Reading a minibinder's interface with acylphosphatase

The starting design is a 67-residue minibinder with three helices, set against a mostly helical face of an acylphosphatase from an unclassified Methanothrix. All structures and outcomes here come from prediction, and no affinity has been measured.

Target sequence: MRKIEIDIRGPKVVGVGSRPFLFLNAINLGIGRFFASNATDGVVVRVDGDDADIDRYVELVRSAFPDHAEVDGIEVADYEGKVMEASLFLQLLQLEMIEICTSALLRRREQEPSSP

Starting binder: SSYEERLDEALEAAKELKEASANGKATEEQKEDVPVMLMELMLESDGSEEHMKKLNEIMMNAMFANF

Structure prediction before any mutation:
């Protein structure tokens, strides 16, 4: 079992589907503890899993990105903190998506001509 | 359109949005329309397992375009 932090930097990393992409690749490799957050010019990923799974994940992260992503660099370091269950992280992404959907609907309804 | 027809339309639109987003071709209209359709369908859902499975699938596809 090993915990790492992966720092992915570039001009087109945020807002291009990186967090769901990184998440699915991790769970498909059997990693059960995952977190990812957007920063100003990149994404920070934290994973906790078996050493072999972590090694495979790092190789995958260095080689596979969303098609339109522009990545300048990837740094890997040991991580000492707790990494949440992957199911909880998915739940957090879904809550974020619900906020996006709610906001979109409210904006659309404010634009409807049925109001005097 | 029936609720089920609207679910299928939204799922198709979300898959198209995911594909377009992966190719850097997603339009602002696609990015706005899919979240609106998804929210309307969630609010109108009867909570059945069949509907919830499709709503979750639509959500998963939409997340790839927005994050």
């Amino acid at each position: 079992m090993r915990k790492i932090e992966i720092d992915i930097r570039g001009p087109k990393v945020v807002g291009v589907g990186s967090r769901p992409f990184l998440f699915l690749n991790a769970i498909n490799l059997g990693i059960g503890r995952f977190f990812a957050s957007n920063a100003t010019d990149g994404v920070v990923v934290r994973v906790d899993g078996d050493d072999a799974d972590i090694d495979r994940y790092v190789e995958l992260v260095r080689s596979a990105f969303p098609d339109h992503a522009e990545v300048d660099g990837i740094e890997v370091a040991d991580y000492e903190g707790k990494v949440m269950e992957a199911s909880l992280f998915l739940q957090l992404l879904q809550l974020e998506m619900i906020e996006i959907c709610t906001s979109a609907l409210l904006r659309r309804r404010e634009q409807e001509p049925s109001s005097p | 359109s029936s609720y089920e027809e609207r679910l299928d339309e939204a799922l198709e639109a979300a898959k198209e949005l995911k594909e377009a987003s992966a190719n850097g071709k997603a339009t602002e209209e696609q990015k706005e329309d899919v979240p609106v359709m998804l929210m309307e369908l969630m609010l109108e859902s009867d909570g059945s397992e069949e509907h919830m499975k499709k709503l979750n699938e639509i959500m998963m596809n939409a997340m790839f375009a927005n994050f």

The binder's second helix lies along the target from Cys101 to Arg108. Its third helix and final residue, Phe67, cover the target's Leu90 to Ile100 stretch and the neighboring Pro20, Phe21 and Leu24. The end of its first helix hydrogen-bonds to target His68. Every swap is made in the binder, and each step is compared with the running best, initially this design.

1. Q: What happens with L43E in the second helix and M59L in the third? A: The pair is predicted to diminish binding greatly, and the starting design stays. Leu43 only grazes target Leu105, whereas Met59 rests against target Gln94, Met97 and Ile98. The variant has no reliable modelled placement, so either the new charge or the shorter, branched side chain could be responsible.

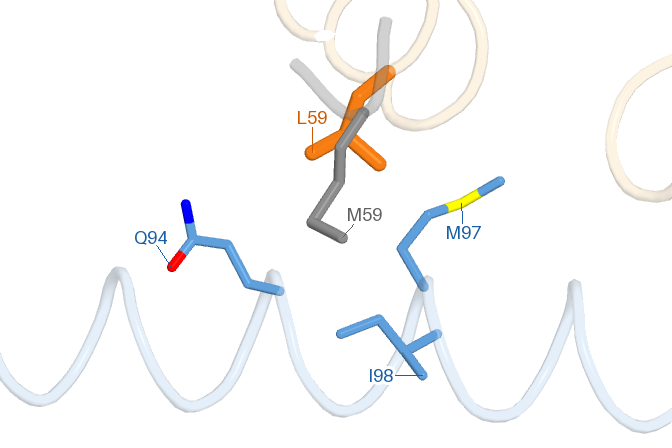
M59L beside target Gln94, Met97 and Ile98, with the old side chain gray, the new one orange and target residues blue. In every panel, a dashed line is a polar contact in that particular model; the text goes by what most predictions agree on, which may be fewer bonds.

2. Q: How does P35A, in the second helix, fare? A: It comes out ahead in the prediction and becomes the running best. Alanine touches target Cys101 just as proline does. Elsewhere, binder Glu32 gains salt bridges to target Arg107 and Arg108, and Phe67 gains a backbone hydrogen bond to target Gly15. Proline constrains a helix and lacks a backbone NH, so removing it may let the binder settle more comfortably.

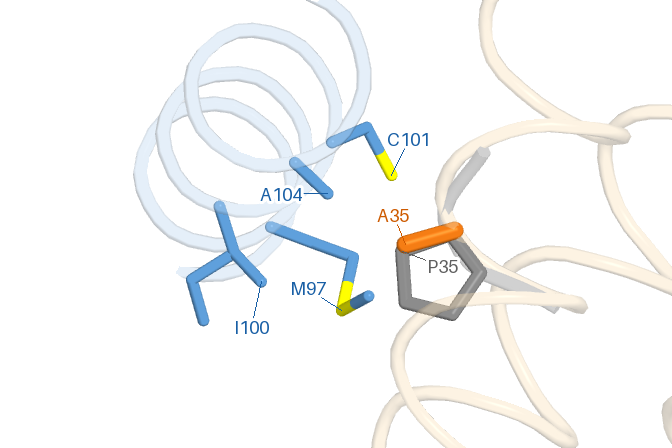
P35A with target Met97, Ile100, Cys101 and Ala104.

3. Q: What do D33L and A35E do to the same helix? A: Predicted binding is about level, and neither is kept. Leu33 gives up aspartate's salt bridge to target Arg108, while Glu35 reaches beyond target Cys101 to Ile100 and Ala104. Binder Glu32 also loses Arg108, and Phe67 its bond to target Gly15. The wider contact may offset these losses.

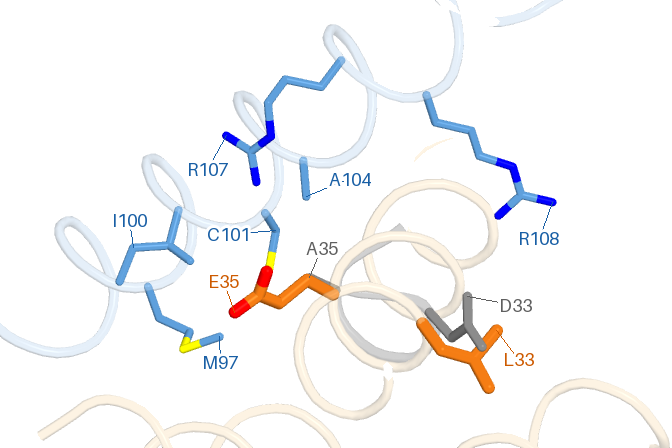
A35E and D33L near target Ile100, Cys101, Ala104 and Arg108.

4. Q: What follows from E40L with F64A? A: The design falls far behind in the prediction and is set aside. In the running best, Glu40 leans on target Leu105, and Phe64 covers target Pro20, Phe21 and Leu24. The variant cannot be placed with confidence. Stripping a large ring from a nonpolar patch is a plausible cause, though E40L may contribute.

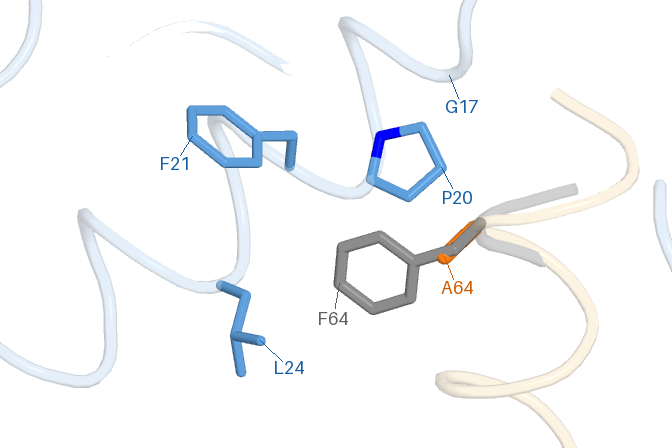
F64A facing target Pro20, Phe21 and Leu24.

5. Q: Does S21A, in the first helix, change anything? A: The prediction hardly moves, so serine stays. In the running best, Ser21 has no persistent contact with the target, and alanine makes none either. Binder Glu32 picks up some packing against target Arg108, to no evident benefit.

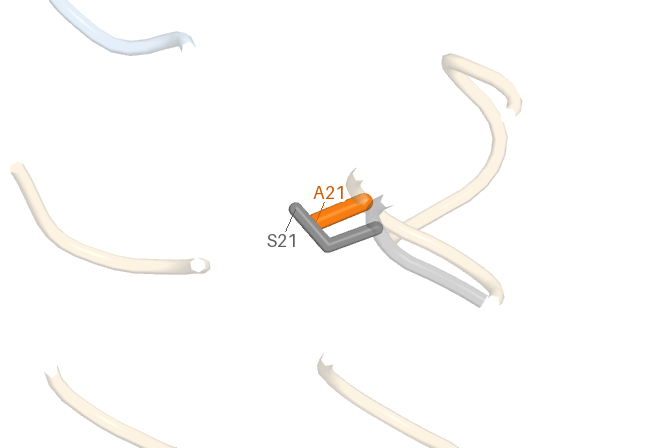
S21A, with no target residue close enough to draw.

6. Q: Where do M39L and F64V leave the design? A: They are predicted to diminish binding and are dropped. Leu39 keeps methionine's contacts with target Cys101 and Leu105 but misses Thr102. Val64 holds target Pro20 and adds packing and a backbone hydrogen bond at Gly17, yet loses Phe21 and Leu24. Binder Met59 also slips off target Ile98. Both new side chains have less reach, which probably costs nonpolar coverage.

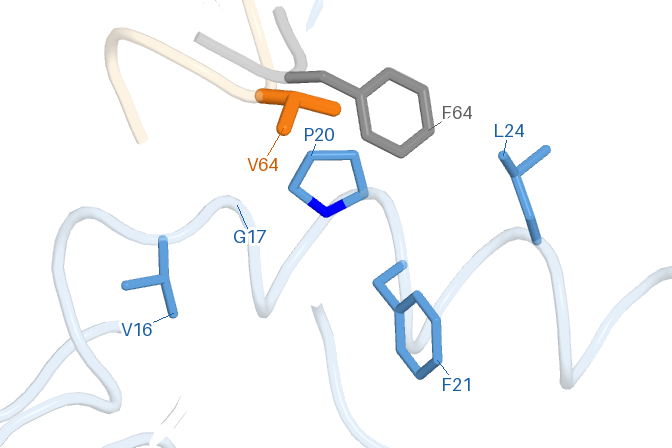
F64V among target Gly17, Pro20, Phe21 and Leu24.

7. Q: What does F67Y do at the binder's tip? A: It is predicted to diminish binding sharply, so phenylalanine stays. Phe67 nestles among target Pro20, Leu93, Glu96, Met97 and Ile100. Tyrosine loses Leu93 while adding contact with target Arg19 and a backbone hydrogen bond to Ser18. Its hydroxyl adds length and polarity, which this largely nonpolar pocket may accommodate poorly.

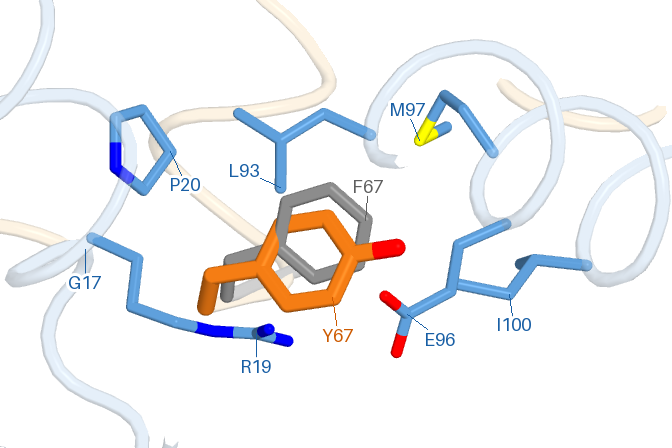
F67Y with target Arg19, Pro20, Leu93, Glu96, Met97 and Ile100.

8. Q: How does M42L combine with N66H? A: The pair is predicted to boost binding, and both join P35A in the running best. Met42 only brushes target Ile98, and leucine has no lasting target contact. Near the end of the third helix, Asn66 touches target Met97, while histidine spans both Met97 and Ile100. The ring's broader coverage could explain the gain, although the swaps are not tested separately.

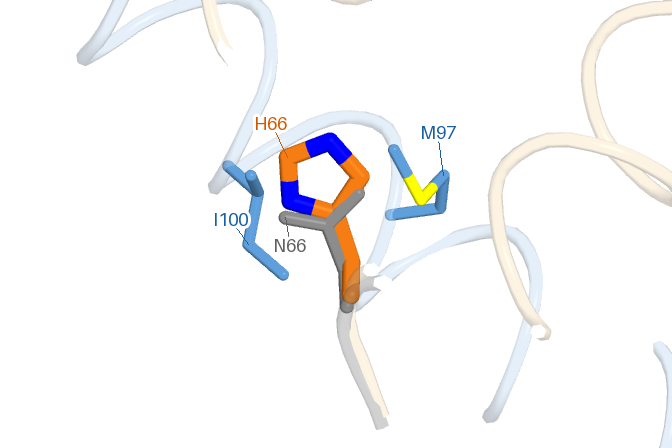
N66H beside target Met97 and Ile100.

9. Q: What comes of E32R and L38V in the second helix? A: They come out behind in the prediction and are discarded. Glu32 forms a salt bridge with target Arg107, whereas Arg32 puts a positive charge near target Arg108. Valine retains leucine's contact with target Cys101, but binder Met59 loses target Gln94 and binder Ala62 loses target Met97. Repulsion and looser packing may both matter.

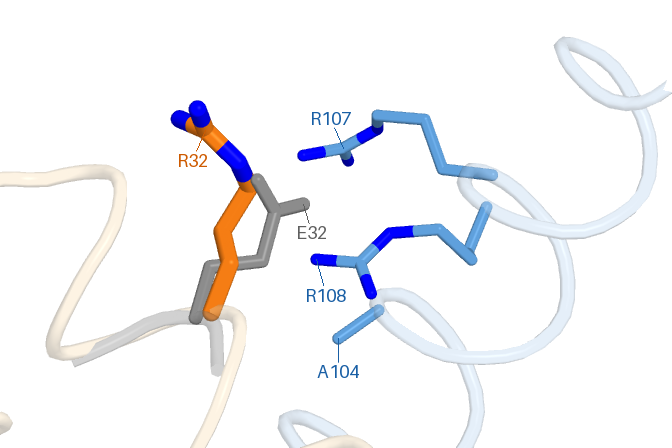
E32R near target Ala104, Arg107 and Arg108.

10. Q: How about E32D with F64T? A: This pair is expected to diminish binding, leaving the running best unchanged. Aspartate preserves the salt bridge to target Arg107. Threonine gives up phenylalanine's hold on target Phe21 and Leu24 and merely skims Val16, Gly17 and Pro20, while binder Met63 also loses Pro20. With the charge pair intact, the small, polar residue at 64 is the likelier cause.

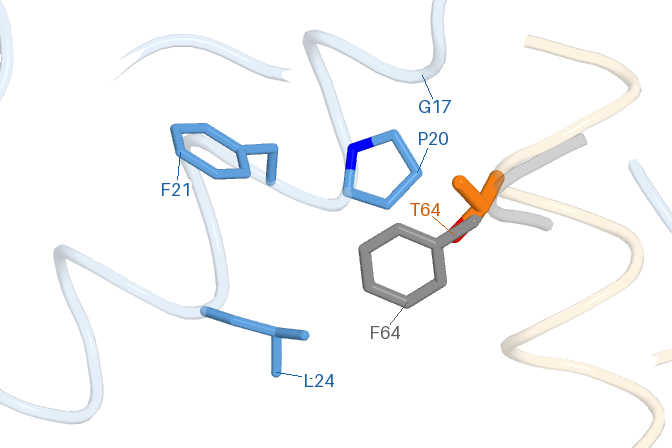
F64T opposite target Gly17, Pro20, Phe21 and Leu24.

11. Q: What is the effect of M63Y in the third helix? A: It lands far behind in the prediction and is not kept. Met63 fits among target Pro20, Leu93, Gln94 and Met97, bridging two target helices. With tyrosine, no dependable bound arrangement emerges. A rigid, hydroxyl-bearing ring probably cannot follow the space that flexible methionine fills.

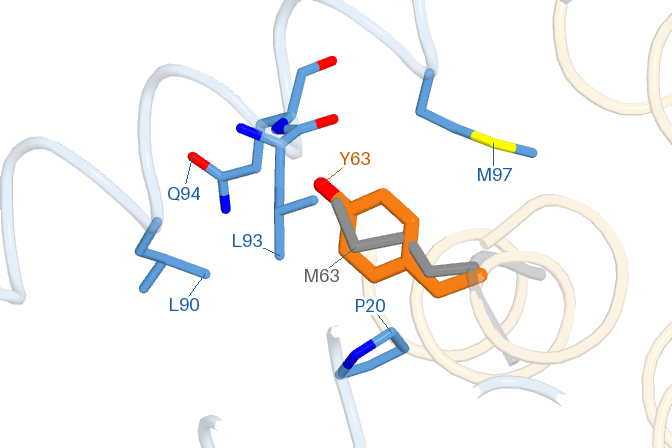
M63Y with target Pro20, Leu90, Leu93, Gln94 and Met97.

12. Q: And M63V, at the same position? A: Valine is also predicted to diminish binding greatly, so Met63 remains. It still touches target Pro20 and Met97 but no longer reaches Leu93 or Gln94. Taken with tyrosine, this suggests that the site needs both length and flexibility, and that nonpolar character alone is insufficient.

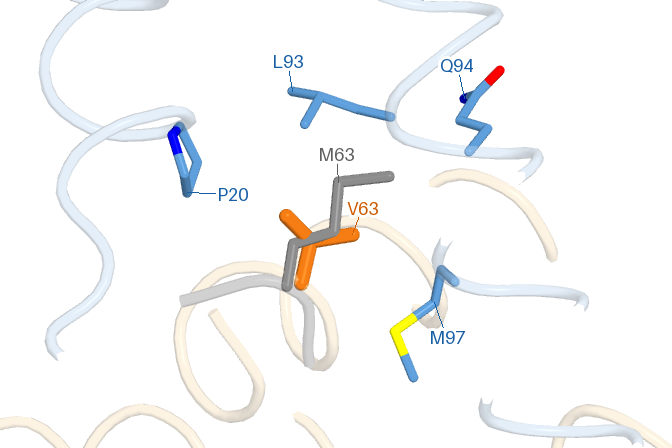
M63V with target Pro20, Leu93, Gln94 and Met97.

13. Q: How does the second helix respond to L38K? A: The design comes out far behind in the prediction, and leucine is retained. Leu38 sits against target Cys101, while lysine makes only glancing contact with Cys101 and Ile98. Binder Ala62 loses target Met97, as it does when valine occupies 38 in step 9. Leucine may support the neighboring packing, and a charge is probably costly in these nonpolar surroundings.

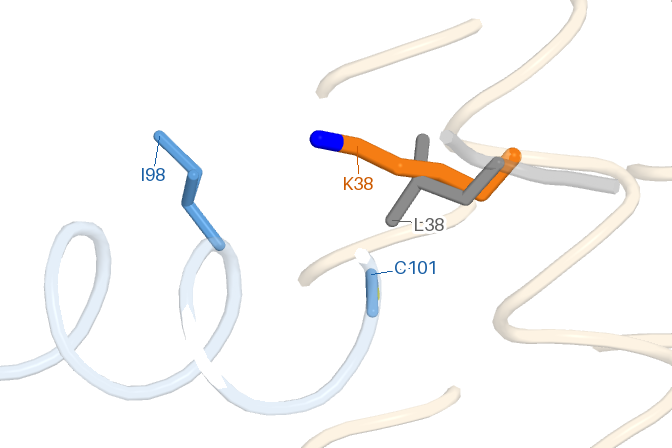
L38K beside target Ile98 and Cys101.

14. Q: What does E32I do on its own? A: Predicted binding stays about the same, and glutamate is kept. Isoleucine trades the salt bridge to target Arg107 for packing against target Ala104. That bridge therefore seems replaceable, and its loss alone is unlikely to explain step 9.

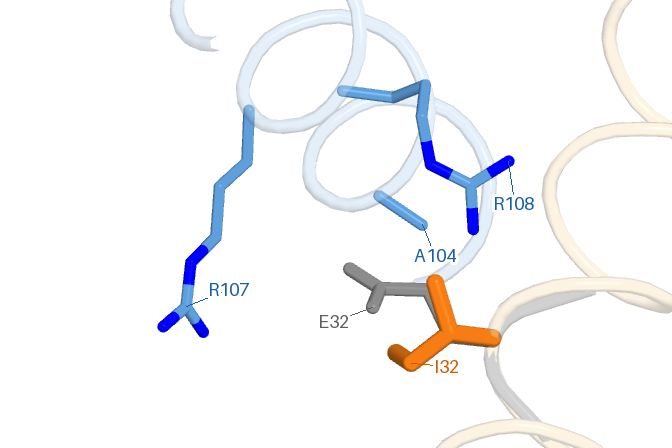
E32I near target Ala104, Arg107 and Arg108.

15. Q: What results from A35G together with M59A? A: They are predicted to diminish binding steeply, and neither is carried forward. Gly35 retains only a trace of alanine's contact with target Cys101. Ala59 loses target Gln94 and Ile98 and scarcely reaches Met97. Binder Leu38 and Ala62 lose their packing too, though Glu32 gains target Ala104. Both swaps remove nonpolar surface, and glycine may also loosen the helix.

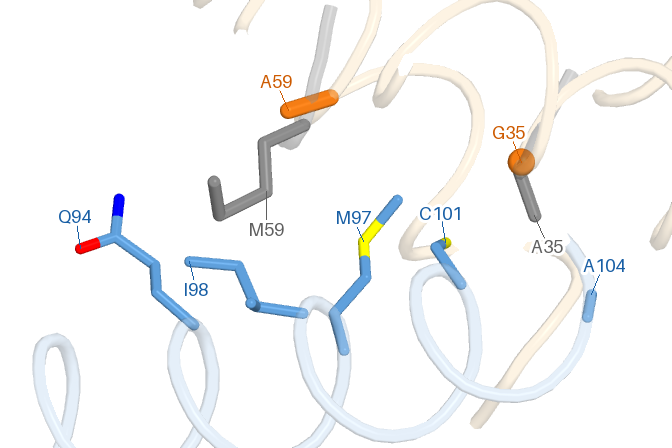
M59A and A35G along target Gln94, Met97, Ile98, Cys101 and Ala104.

16. Q: How does V36R fare in the second helix? A: It trails the running best in the prediction and is dropped. Val36 lies against target Ala104, Leu105 and Arg108. Arginine keeps the last two, loses Ala104 and brings its positive charge close to that of Arg108. A compact, uncharged side chain appears to suit this spot better.

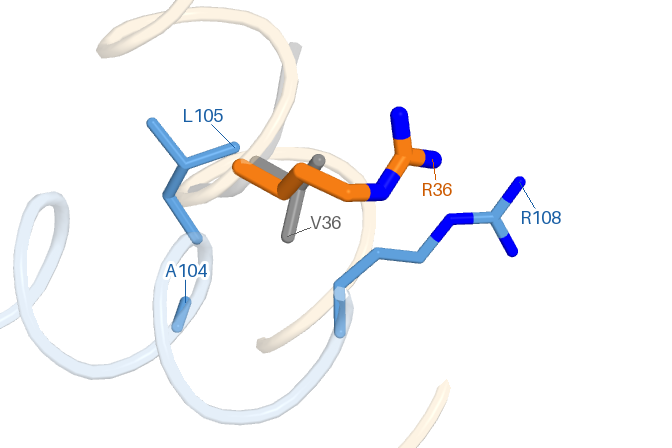
V36R with target Ala104, Leu105 and Arg108.

17. Q: What happens when N23I accompanies M63F? A: The prediction puts the pair far behind, and both are discarded. Asn23, ending the first helix, has a backbone hydrogen bond to target His68, and Met63 fills its site between the target helices. The variant yields no trustworthy placement. Another rigid ring at 63 fits the pattern of step 11, but N23I could share the blame.

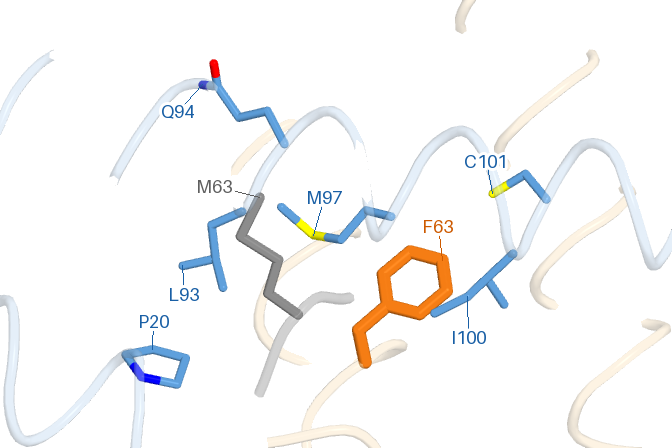
M63F among target Pro20, Leu93, Gln94 and Met97.

18. Q: What about G24L, in the loop after the first helix, with F67Y? A: Together they are predicted to diminish binding heavily and are not adopted. Binder Leu24 replaces glycine's backbone hydrogen bond to target His68 with packing. Tyr67 adds hydrogen bonds to target Glu96 and the backbones of Gly17, Leu93 and Met97, but loses packing on Met97 and Ile100. Binder Ala62 also loses target Met97. As in step 7, extra hydrogen bonds do not seem to repay a disturbed nonpolar fit.

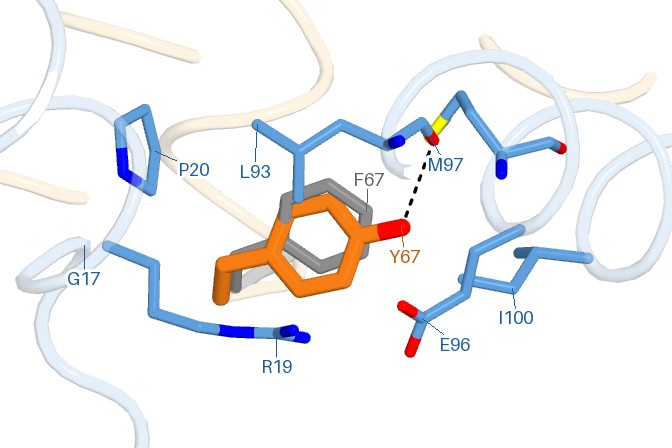
F67Y with target Gly17, Pro20, Leu93, Glu96, Met97 and Ile100.

19. Q: How do H66I and F67L fare side by side? A: They are predicted to boost binding and become the running best. Ile66 covers target Met97 and Ile100, as histidine does, with a wholly nonpolar side chain. Leu67 keeps target Pro20, Leu93, Glu96 and Met97, releases Ile100, and trades the backbone hydrogen bond with Gly15 for one to target Asn38. Binder Ser21 and Lys31 gain hydrogen bonds to the backbones of target Val16 and Gly15, respectively. Meanwhile, binder Gly24, Ala62 and Met63 lose target His68, Met97 and Gln94, in that order. The aliphatic pair may seat the tip better, though neither swap can be credited alone.

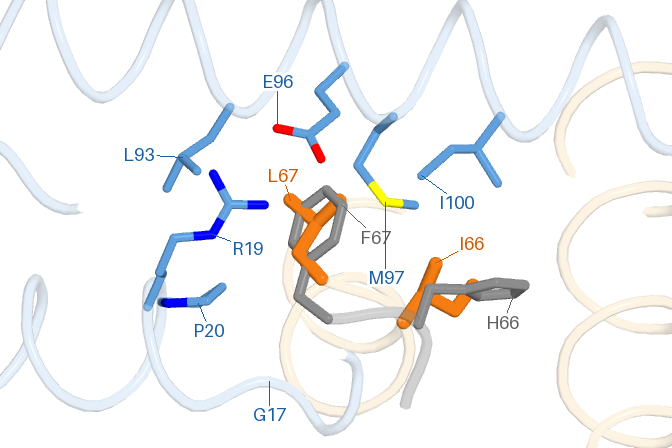
F67L and H66I with target Pro20, Leu93, Glu96, Met97 and Ile100.

The best design overall is the one from step 19, carrying P35A, M42L, N66I and F67L relative to the start. It comes out far ahead of the starting design in the prediction, with a confidently modelled interface.

Final binder: SSYEERLDEALEAAKELKEASANGKATEEQKEDVAVMLMELLLESDGSEEHMKKLNEIMMNAMFAIL

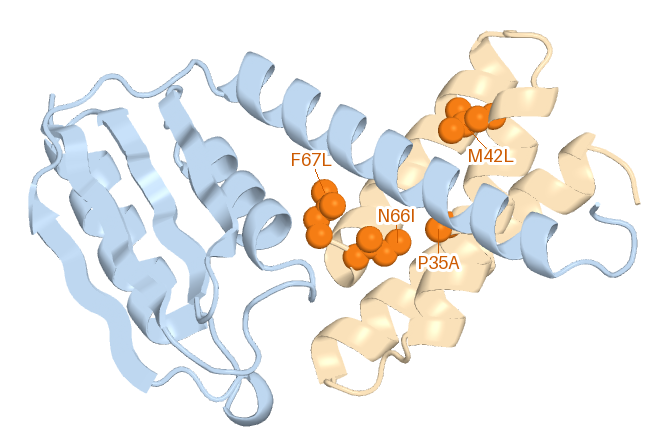
The whole final complex, with the target pale blue, the binder pale orange and side chains that differ from the start as orange spheres.

What does this target want from a binder? The predictions favor close nonpolar packing from the third helix. Position 63 needs long, flexible methionine between target Pro20, Leu93 and Met97. Met59 over target Met97 and Ile98, and Phe64 over target Pro20, Phe21 and Leu24, also appear important, though both are only changed alongside other swaps. At the tip, the favored pairing is isoleucine at 66 with leucine at 67.

Along the second helix, the predictions favor alanine over proline at 35, compact valine at 36 and leucine at 38, facing the target's Cys101 to Arg108 stretch. Met39 also packs there and is worth keeping, on weaker evidence. Acidic residues at 32 and 33 complement the target's arginines, but their salt bridges seem negotiable.

The predictions argue against positive charge near target Arg108, lysine at 38, rings or valine at 63, smaller side chains at 59 and 64, and tyrosine at 67, even when it brings new hydrogen bonds.